Antibody side chains against an archaeal OB domain

An arginine on one of the β-strands of this archaeal OB domain-containing protein sat in the middle of the antibody's footprint, surrounded by acidic and aromatic side chains from the starting Fv. The structures and the changes in binding described here were all computed, and none was measured.

Target: MNRKANLSSLSQEHPRPARQRCADLRNNAPVHRVELVMLRIYPVRRIASPNYTGTVAAACGRDESGIIGMVLWGEQTERIRVGDIVRLTNGWCRRRNGELVISTGTDGSLTVLDR

Starting Fv: VH: QVQLVQSGAEVKKPGASVKVSCKASGYTFTSSAIEWVRQAPRQGLEWMGEISDDPDDDRLNQKFKDRVTMTRDTSTSTVYMELSSLRSEDTAVYYCARNAPFIGFDYWGQGTLVTVSS VL: DIVMTQTPLSLSVTPGQPASISCRSSQSLLDEYYFNNLYWYLHKPGQPPQLLIYEASNRFSGVPDRFSGSGSGTDFTLKISRVEAEDVGVYYCMQGLDNPTTFGGGTKVEIK

Structure prediction before any mutation:
């Protein structure tokens, strides 16, 4: 991690959480940090509802331990592409139709690490 | 290519048990759950349960909870469904199917006829 | 349990004519990700069921484009634009939202 503390007057930074693997993920549990290759992104849908207005897309990715379903929200549906290596932080894992699916929460992020 | 190959037909007496196997190939076995669905003669499809690589994620139809046991053997890429205390109404074709995220039951086994008769 | 109600129970269709099958669920199948957990299967005589449509409207790989799915929430439709002899069988809708997974009662499609 590049610390802000390598610059003057910086506070201590918390260590990044250990990388989880797809095989480590559990239903109804937070996802702290996973890193995945994006395998598929399904067609984008536009949602207009009281609780959310924007876009959503189903997707899946993999790491060395397996494949995981994903949901992309809003700008992620435009920014993330098949073949990207991505990092998801501060997400949630839910069982959906018998399989685990991960997504970012309100304060989570999905970052392209390599393209 | 994905294949699910089931064990052969069985004839059982009421009160016995049957264990049906489903051998998977052509994909990473631990990456998908396996579903069990049956169809009695002249009836519709009935979901029985789901087994995955995480026992906490297994699902059972409450109708069968006390009578069905599902197990898996990762070394042979095989799942098993055992139905105990068989009754004549358990006569059916039993299918295994792979459950893929967002896709559903995309590949099915050929079916195993279980006949329960006295 | 989510009850899935299909209509009609059977269809007898002249080859080349359209067919339409309705599926209604006892509660909304829309999930927290705004996907409809509704799936369509065809069970042909002598074969295992095969997946046709997932998430209400997406054709599974290899399914001809004469099959289309539509609907949201509680009301869903499968349409066959031109029925062919190979389309004969029983069509089932299925919900994947809630335990237990449940199927509709089926719609038998025949050629007349």
């Amino acid at each position: 991690m590049n610390r802000k503390a390598n610059l003057s007057s910086l506070s201590q930074e918390h260590p990044r959480p250990a990388r989880q693997r797809c095989a480590d993920l559990r239903n109804n549990a937070p996802v702290h940090r996973v890193e995945l290759v994006m395998l598929r992104i399904y067609p984008v849908r536009r949602i207009a509802s009281p609780n959310y207005t924007g876009t959503v897309a189903a997707a899946c990715g993999r790491d060395e331990s397996g494949i995981i379903g994903m949901v992309l929200w809003g700008e992620q549906t435009e920014r993330i592409r098949v073949g990207d290596i991505v990092r998801l932080t501060n997400g949630w894992c839910r069982r959906r139709n018998g399989e685990l699916v991960i997504s970012t929460g309100t304060d989570g992020s999905l970052t392209v690490l390599d393209r | 290519q994905v294949q699910l190959v089931q064990s052969g037909a069985e004839v059982k007496k009421p009160g016995a048990s049957v264990k049906v196997s489903c051998k998977a190939s052509g994909y990473t076995f631990t990456s998908s759950a396996i579903e069990w669905v049956r169809q009695a003669p002249r009836q519709g499809l009935e979901w029985m349960g789901e087994i995955s690589d995480d026992p906490d994620d297994d699902r059972l139809n409450q109708k069968f909870k006390d009578r069905v046991t599902m197990t898996r053997d990762t070394s042979t890429s095989t799942v098993y469904m055992e139905l105990s205390s068989l009754r004549s109404e358990d006569t059916a074709v039993y299918y295994c199917a792979r459950n893929a995220p967002f896709i559903g039951f995309d590949y099915w086994g050929q079916g195993t006829l279980v006949t329960v008769s006295s | 349990d989510i009850v899935m109600t299909q209509t009609p129970l059977s269809l007898s269709v002249t080859p080349g004519q359209p067919a339409s099958i309705s599926c209604r669920s006892s509660q909304s199948l829309l999930d927290e990700y705004y996907f409809n957990n509704l799936y369509w299967y065809l069970h042909k005589p002598g074969q295992p069921p095969q997946l046709l449509i997932y998430e209400a409207s997406n054709r599974f790989s290899g399914v001809p484009d004469r099959f289309s799915g539509s609907g949201s929430g509680t009301d869903f439709t499968l349409k066959i634009s031109r029925v062919e002899a190979e389309d004969v069988g029983v069509y089932y809708c299925m919900q994947g939202l809630d335990n237990p997974t449940t199927f509709g009662g089926g719609t038998k499609v025949e050629i007349k």

Antibody residues are marked HC or LC for the heavy or light chain, and unmarked residues belong to the target. Numbering is sequential along each chain. The arginine, R96, formed salt bridges with LC D31 and LC E55, hydrogen-bonded to LC N37, and lay against HC F102 and LC Y33. Each step applied several swaps to the current lead, initially the starting Fv.

Step 1 was HC S32F + HC D56G + HC N99E + LC N36D. HC N99 had hydrogen-bonded to the N97 backbone, HC S32 grazed E99, LC N36 grazed R45, and HC D56 had no steady partner. Predicted binding was essentially unchanged, and the swaps were dropped. HC F32 reached I67 and LC D36 paired with R45, but the new glutamate sat near target E99, where repulsion may have cancelled any benefit.

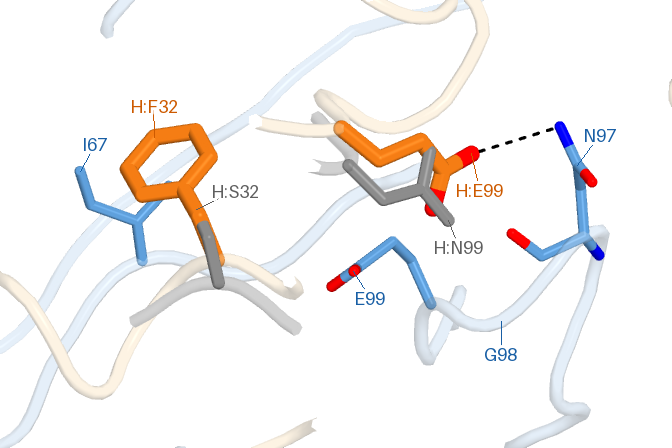
HC N99E and HC S32F are shown near I67, N97 and E99, with old side chains gray, new ones orange and target residues blue. Only one of the repeated predictions is pictured each time, with dashes for its possible hydrogen bonds; the text goes by what most predictions agree on, which may be fewer bonds.

Step 2, LC E32H + LC F35Y, changed a glutamate paired with R94 and a phenylalanine lying on R45, V56, A57 and A58. The predicted loss was large. The complex could not be modelled reliably, so I can only suspect the loss of the acid, or a hydroxyl forced onto a mostly nonpolar patch.

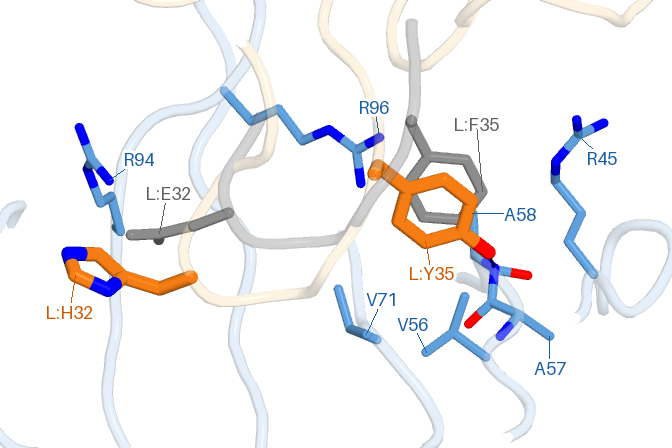
LC F35Y and LC E32H are shown with R45, V56, A58 and R94.

Step 3 combined HC E50H + HC N99Y + HC F102W + LC D31W. HC E50 had rested on G98, HC N99 bonded to N97 and LC D31 paired with R96, while HC F102 nestled among A58, G69, M70, V71, R96 and V101. The set was computed to be strongly unfavorable. No dependable binding geometry emerged, perhaps because so much added bulk could not fit.

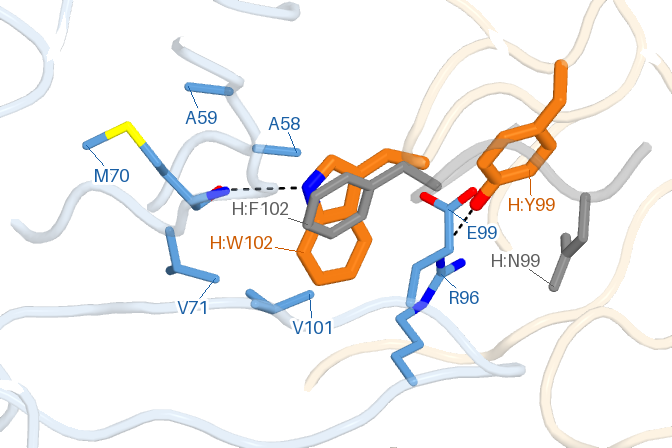
HC F102W and HC N99Y are shown with target A58, M70, R96, E99 and V101.

Step 4 was HC A33L + HC E50Q + LC Y33V + LC Y39T. LC Y33 had covered V71, W73, R96 and V101; the HC A33 backbone bonded to E99, HC E50 met G98, and LC Y39 bonded to N97. Predicted binding was sharply reduced. The antibody's placement became uncertain, and although a valine is unlikely to span what the LC Y33 ring did, any of the swaps could have contributed.

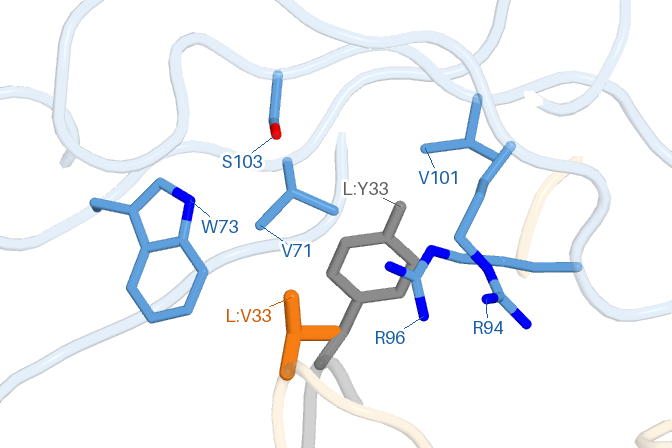
LC Y33V is shown with target V71, W73, R96 and V101.

In step 5, HC S31D + HC D54N replaced a serine that skimmed E99 and an aspartate salt-bridged to R26. Predicted binding improved, and this became the current lead. HC D31 paired with R62 and leaned on I67, while HC N54 had no lasting contact. HC F102 also reached Y42, though the hydrogen bonds from HC A33 and LC Y39 disappeared and HC E50 now lay near the like charge of E99. The R62 pairing was probably worth more than the one surrendered.

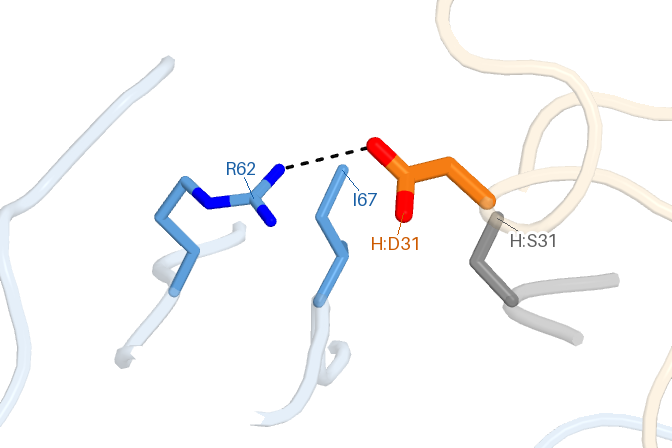
HC S31D is shown with R62 and I67.

Step 6 tried HC F102G + LC Y54I. The phenylalanine had been seated against Y42, A58, R96 and V101, whereas the framework tyrosine only brushed Y42 and P43. This was predicted to impair binding severely. Both replacements merely grazed Y42, and new light-chain hydrogen bonds to N97 did not compensate. The space vacated by the phenyl ring is the likeliest cause.

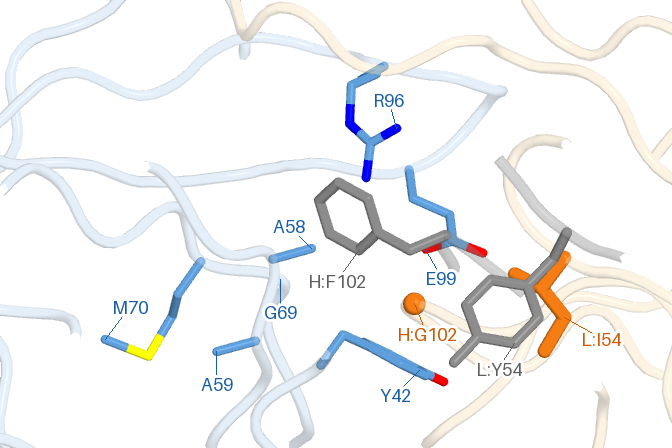
HC F102G and LC Y54I are shown with Y42, A58, G69 and R96.

Step 7, HC D57Q + LC N37D, altered an aspartate paired with R95, close to E99, and the asparagine bonded to R96. The result was a predicted loss. HC Q57 made backbone-mediated hydrogen bonds with R95 and L100, LC D37 salt-bridged to R96, and HC F102 left Y42. Giving up the R95 charge pair may have hurt, as may crowding another acid around R96.

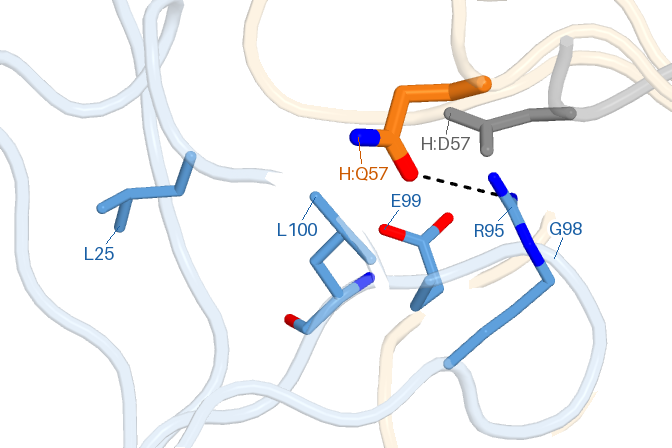
HC D57Q is shown with R95, E99 and L100.

Step 8 brought HC A33I + HC F102N + HC I103W + LC E32Y. HC A33 had been at the edge of E99, HC F102 between A58 and R96, HC I103 on Y42, and LC E32 paired with R94. Predicted binding fell steeply. There was no trustworthy structure to inspect, but a small polar amide seems a poor substitute for the ring at HC 102.

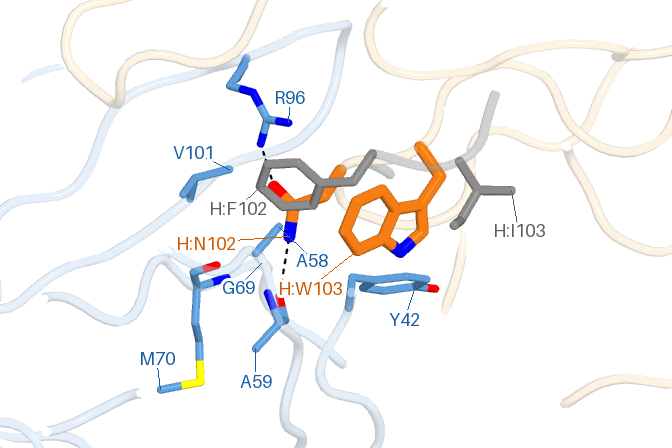
HC F102N and HC I103W are shown with target Y42, A58, R96 and V101.

Step 9 was LC Y34W + LC N37D. The tyrosine had lain against I47, Y52 and W73, with its backbone bonded to R45, and the asparagine bonded to R96. The pair was computed to be unfavorable. LC W34 kept R45, I47 and W73 but traded Y52 for S49, and LC D37 again paired with R96. That aspartate had now featured in two predicted losses, suggesting that R96 already had enough negative charge around it, though the swap was never tested alone.

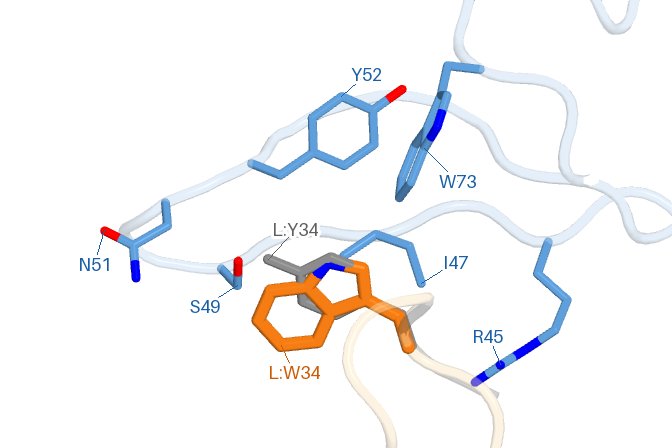
LC Y34W is shown with I47, S49, Y52 and W73.

Step 10, HC N99S + LC Y34G, changed an asparagine now only loosely near N97 and E99, along with the same tyrosine on I47, Y52 and W73. A large predicted loss followed. HC S99 stayed marginal and LC G34 scarcely reached R45 and I47, so uncovering the aromatic patch probably mattered most.

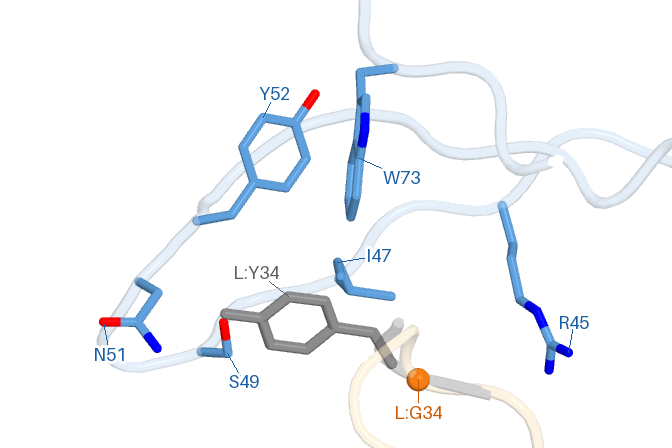
LC Y34G is shown with R45, I47, Y52 and W73.

In step 11, HC P101V + LC F35L replaced a proline resting on E99 and the phenylalanine over R45 and V56 through A58. The swaps were computed to be favorable and entered the current lead. HC V101 touched G69 as well as E99, HC F102 gained A59, and LC Y54 settled on Y42. LC L35 made only glancing contact, and LC Y34 lost its bond to R45. Closer seating of the heavy-chain loop may have outweighed those losses, and either swap could have allowed it.

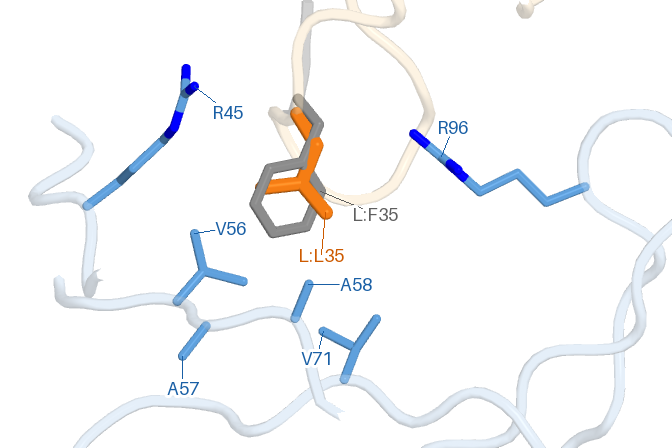
LC F35L is shown with R45, V56, A57 and A58.

Step 12 was HC D57E + HC N99K + HC F102V + LC N58M. HC D57 had paired with R95, HC N99 grazed E99 and LC N58 lay on P43, while HC F102 contacted Y42, A58, A59, G69, M70, R96 and V101. Predicted binding was greatly reduced. HC V102 retained only Y42 and A58, and HC E57 touched R95 and L100 without a salt bridge. HC K99 bonded to the N97 backbone and LC M58 stayed on P43. An underfilled pocket at HC 102 is a plausible explanation.

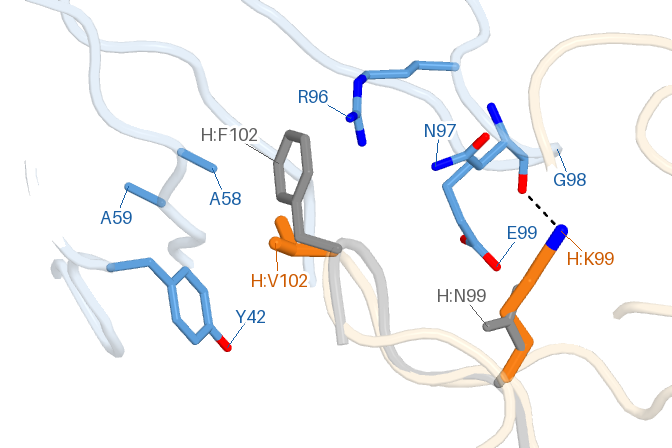
HC F102V and HC N99K are shown with Y42, A58, N97 and E99.

Step 13 combined HC T28I + HC A100H + HC I103M + LC L97Y. HC I103 had rested on Y42 and LC L97 brushed N97; the others had no steady contact. This gave a predicted gain and was carried forward as the current lead. HC M103 spanned R40 and Y42, while the other new side chains touched the target lightly. HC V101 added C60 and a backbone hydrogen bond to Y42, and LC Y34 bonded to S49. Methionine's flexible reach may suit this surface, but its contribution was not isolated.

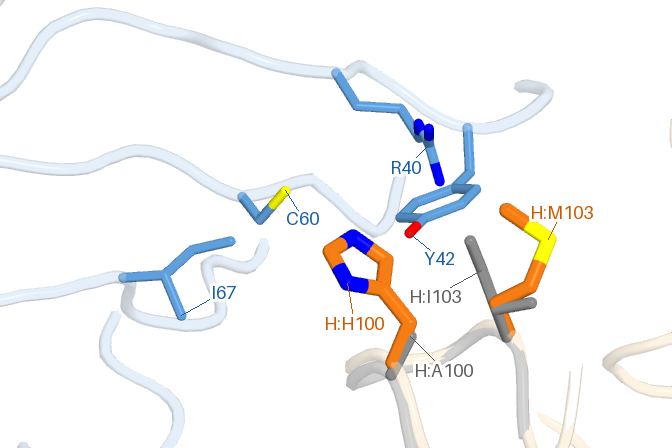
HC I103M and HC A100H are shown with R40, Y42, C60 and I67.

Step 14 tried HC D31N + HC E50R + HC N99S + LC Y39N. HC D31 had engaged R62 and I67, HC E50 sat near E99, HC N99 bonded to E99, and LC Y39 skimmed R96. The set was predicted to impair binding. HC N31 kept I67 without the salt bridge, HC R50 lay on G98, and the other replacements made little or no contact. The HC V101 backbone switched from Y42 to R96, N97 and E99. Losing the R62 pairing and shifting the loop probably cost more than relief of the E99 repulsion returned.

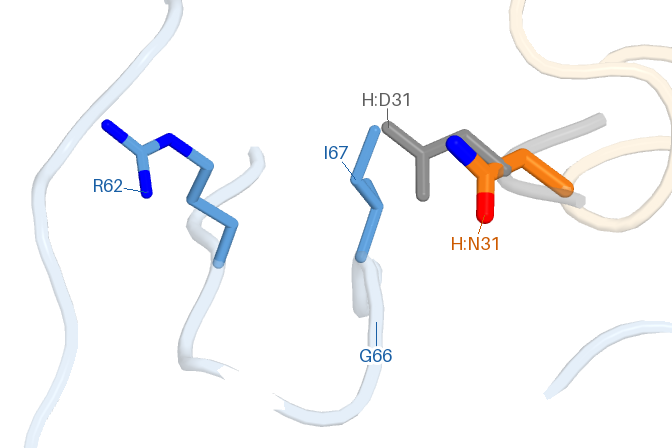
HC D31N is shown with R62, G66 and I67.

Step 15, LC N37S + LC S57D, changed hydrogen-bond partners of R96 and R45, respectively. Predicted binding stayed about level, and the current lead stood. LC S37 still bonded to R96, and LC D57 formed a salt bridge with R45. The new charge pair may only have repaid the cost of stripping water from it.

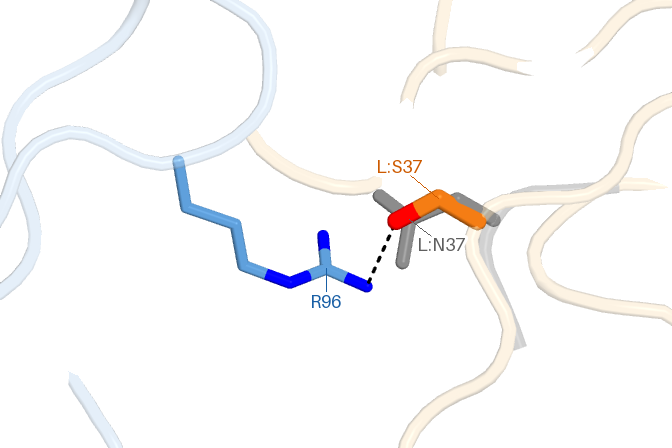
LC N37S is shown with R96.

Step 16 was HC I28T + HC V101P + LC Y34G + LC L35F, all but the glycine being returns to starting residues. HC V101 had contacted Y42, C60, G69 and E99, and LC Y34 held I47, S49, Y52 and W73. HC I28 grazed R62, and LC L35 brushed R45, A58 and R96. The combination was computed to be highly unfavorable. LC F35 regained close packing and the HC P101 backbone bonded to R96 and N97, but LC G34 hardly met the target and HC F102 lost Y42 and G69. The missing tyrosine is again a suspect, alongside the reversal of step 11.

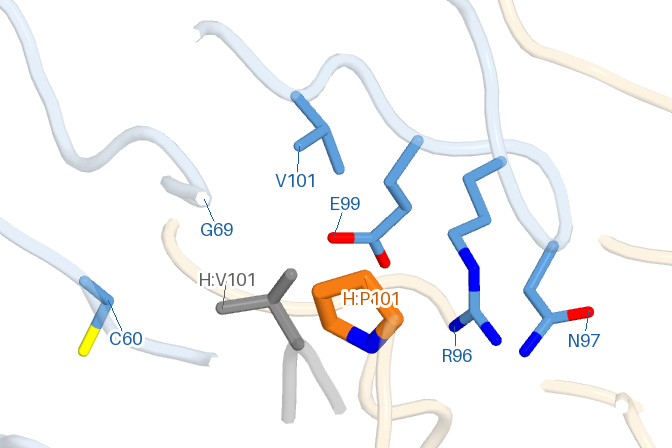
HC V101P is shown with C60, G69, R96, N97 and E99.

The best design overall came from step 13, with predicted binding greatly improved over the start and a confidently modelled interface. It carried HC T28I + HC S31D + HC D54N + HC A100H + HC P101V + HC I103M + LC F35L + LC L97Y.

Final Fv: VH: QVQLVQSGAEVKKPGASVKVSCKASGYIFTDSAIEWVRQAPRQGLEWMGEISDNPDDDRLNQKFKDRVTMTRDTSTSTVYMELSSLRSEDTAVYYCARNHVFMGFDYWGQGTLVTVSS VL: DIVMTQTPLSLSVTPGQPASISCRSSQSLLDEYYLNNLYWYLHKPGQPPQLLIYEASNRFSGVPDRFSGSGSGTDFTLKISRVEAEDVGVYYCMQGYDNPTTFGGGTKVEIK

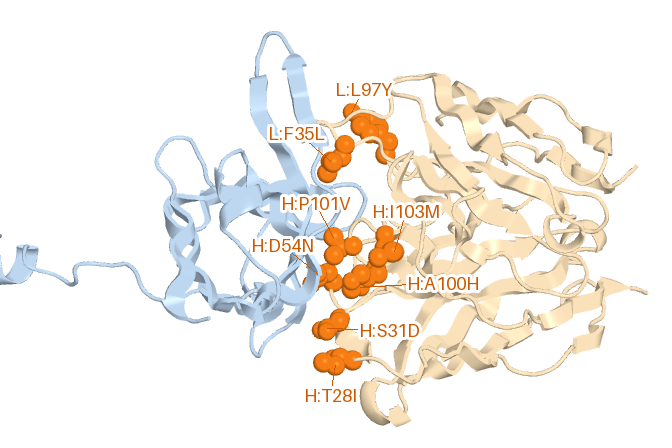
The whole final complex is shown with the target pale blue, the binder pale orange and side chains that differ from the start as orange spheres.

The predictions favor an aromatic core for this target: phenylalanine at HC 102 against A58, G69, M70 and R96, tyrosine at LC 34 over I47, Y52 and W73, and probably tyrosine at LC 33 on V71 and W73. Beside it, they favor valine at HC 101 and methionine at HC 103, extending the packing toward C60, Y42 and R40, with leucine sufficient at LC 35. The preferred acids are spread among the target's arginines, with HC D31 at R62, LC E32 at R94, and LC D31 and LC E55 at R96, supported by a neutral hydrogen-bonding residue at LC 37.

Because the swaps always came in groups, these assignments remain inferences. Within that limit, the predictions argue against shrinking the core rings, enlarging HC F102 or LC Y34 to tryptophan, removing the acids that face R62 and R94, or adding more negative charge beside R96 or E99.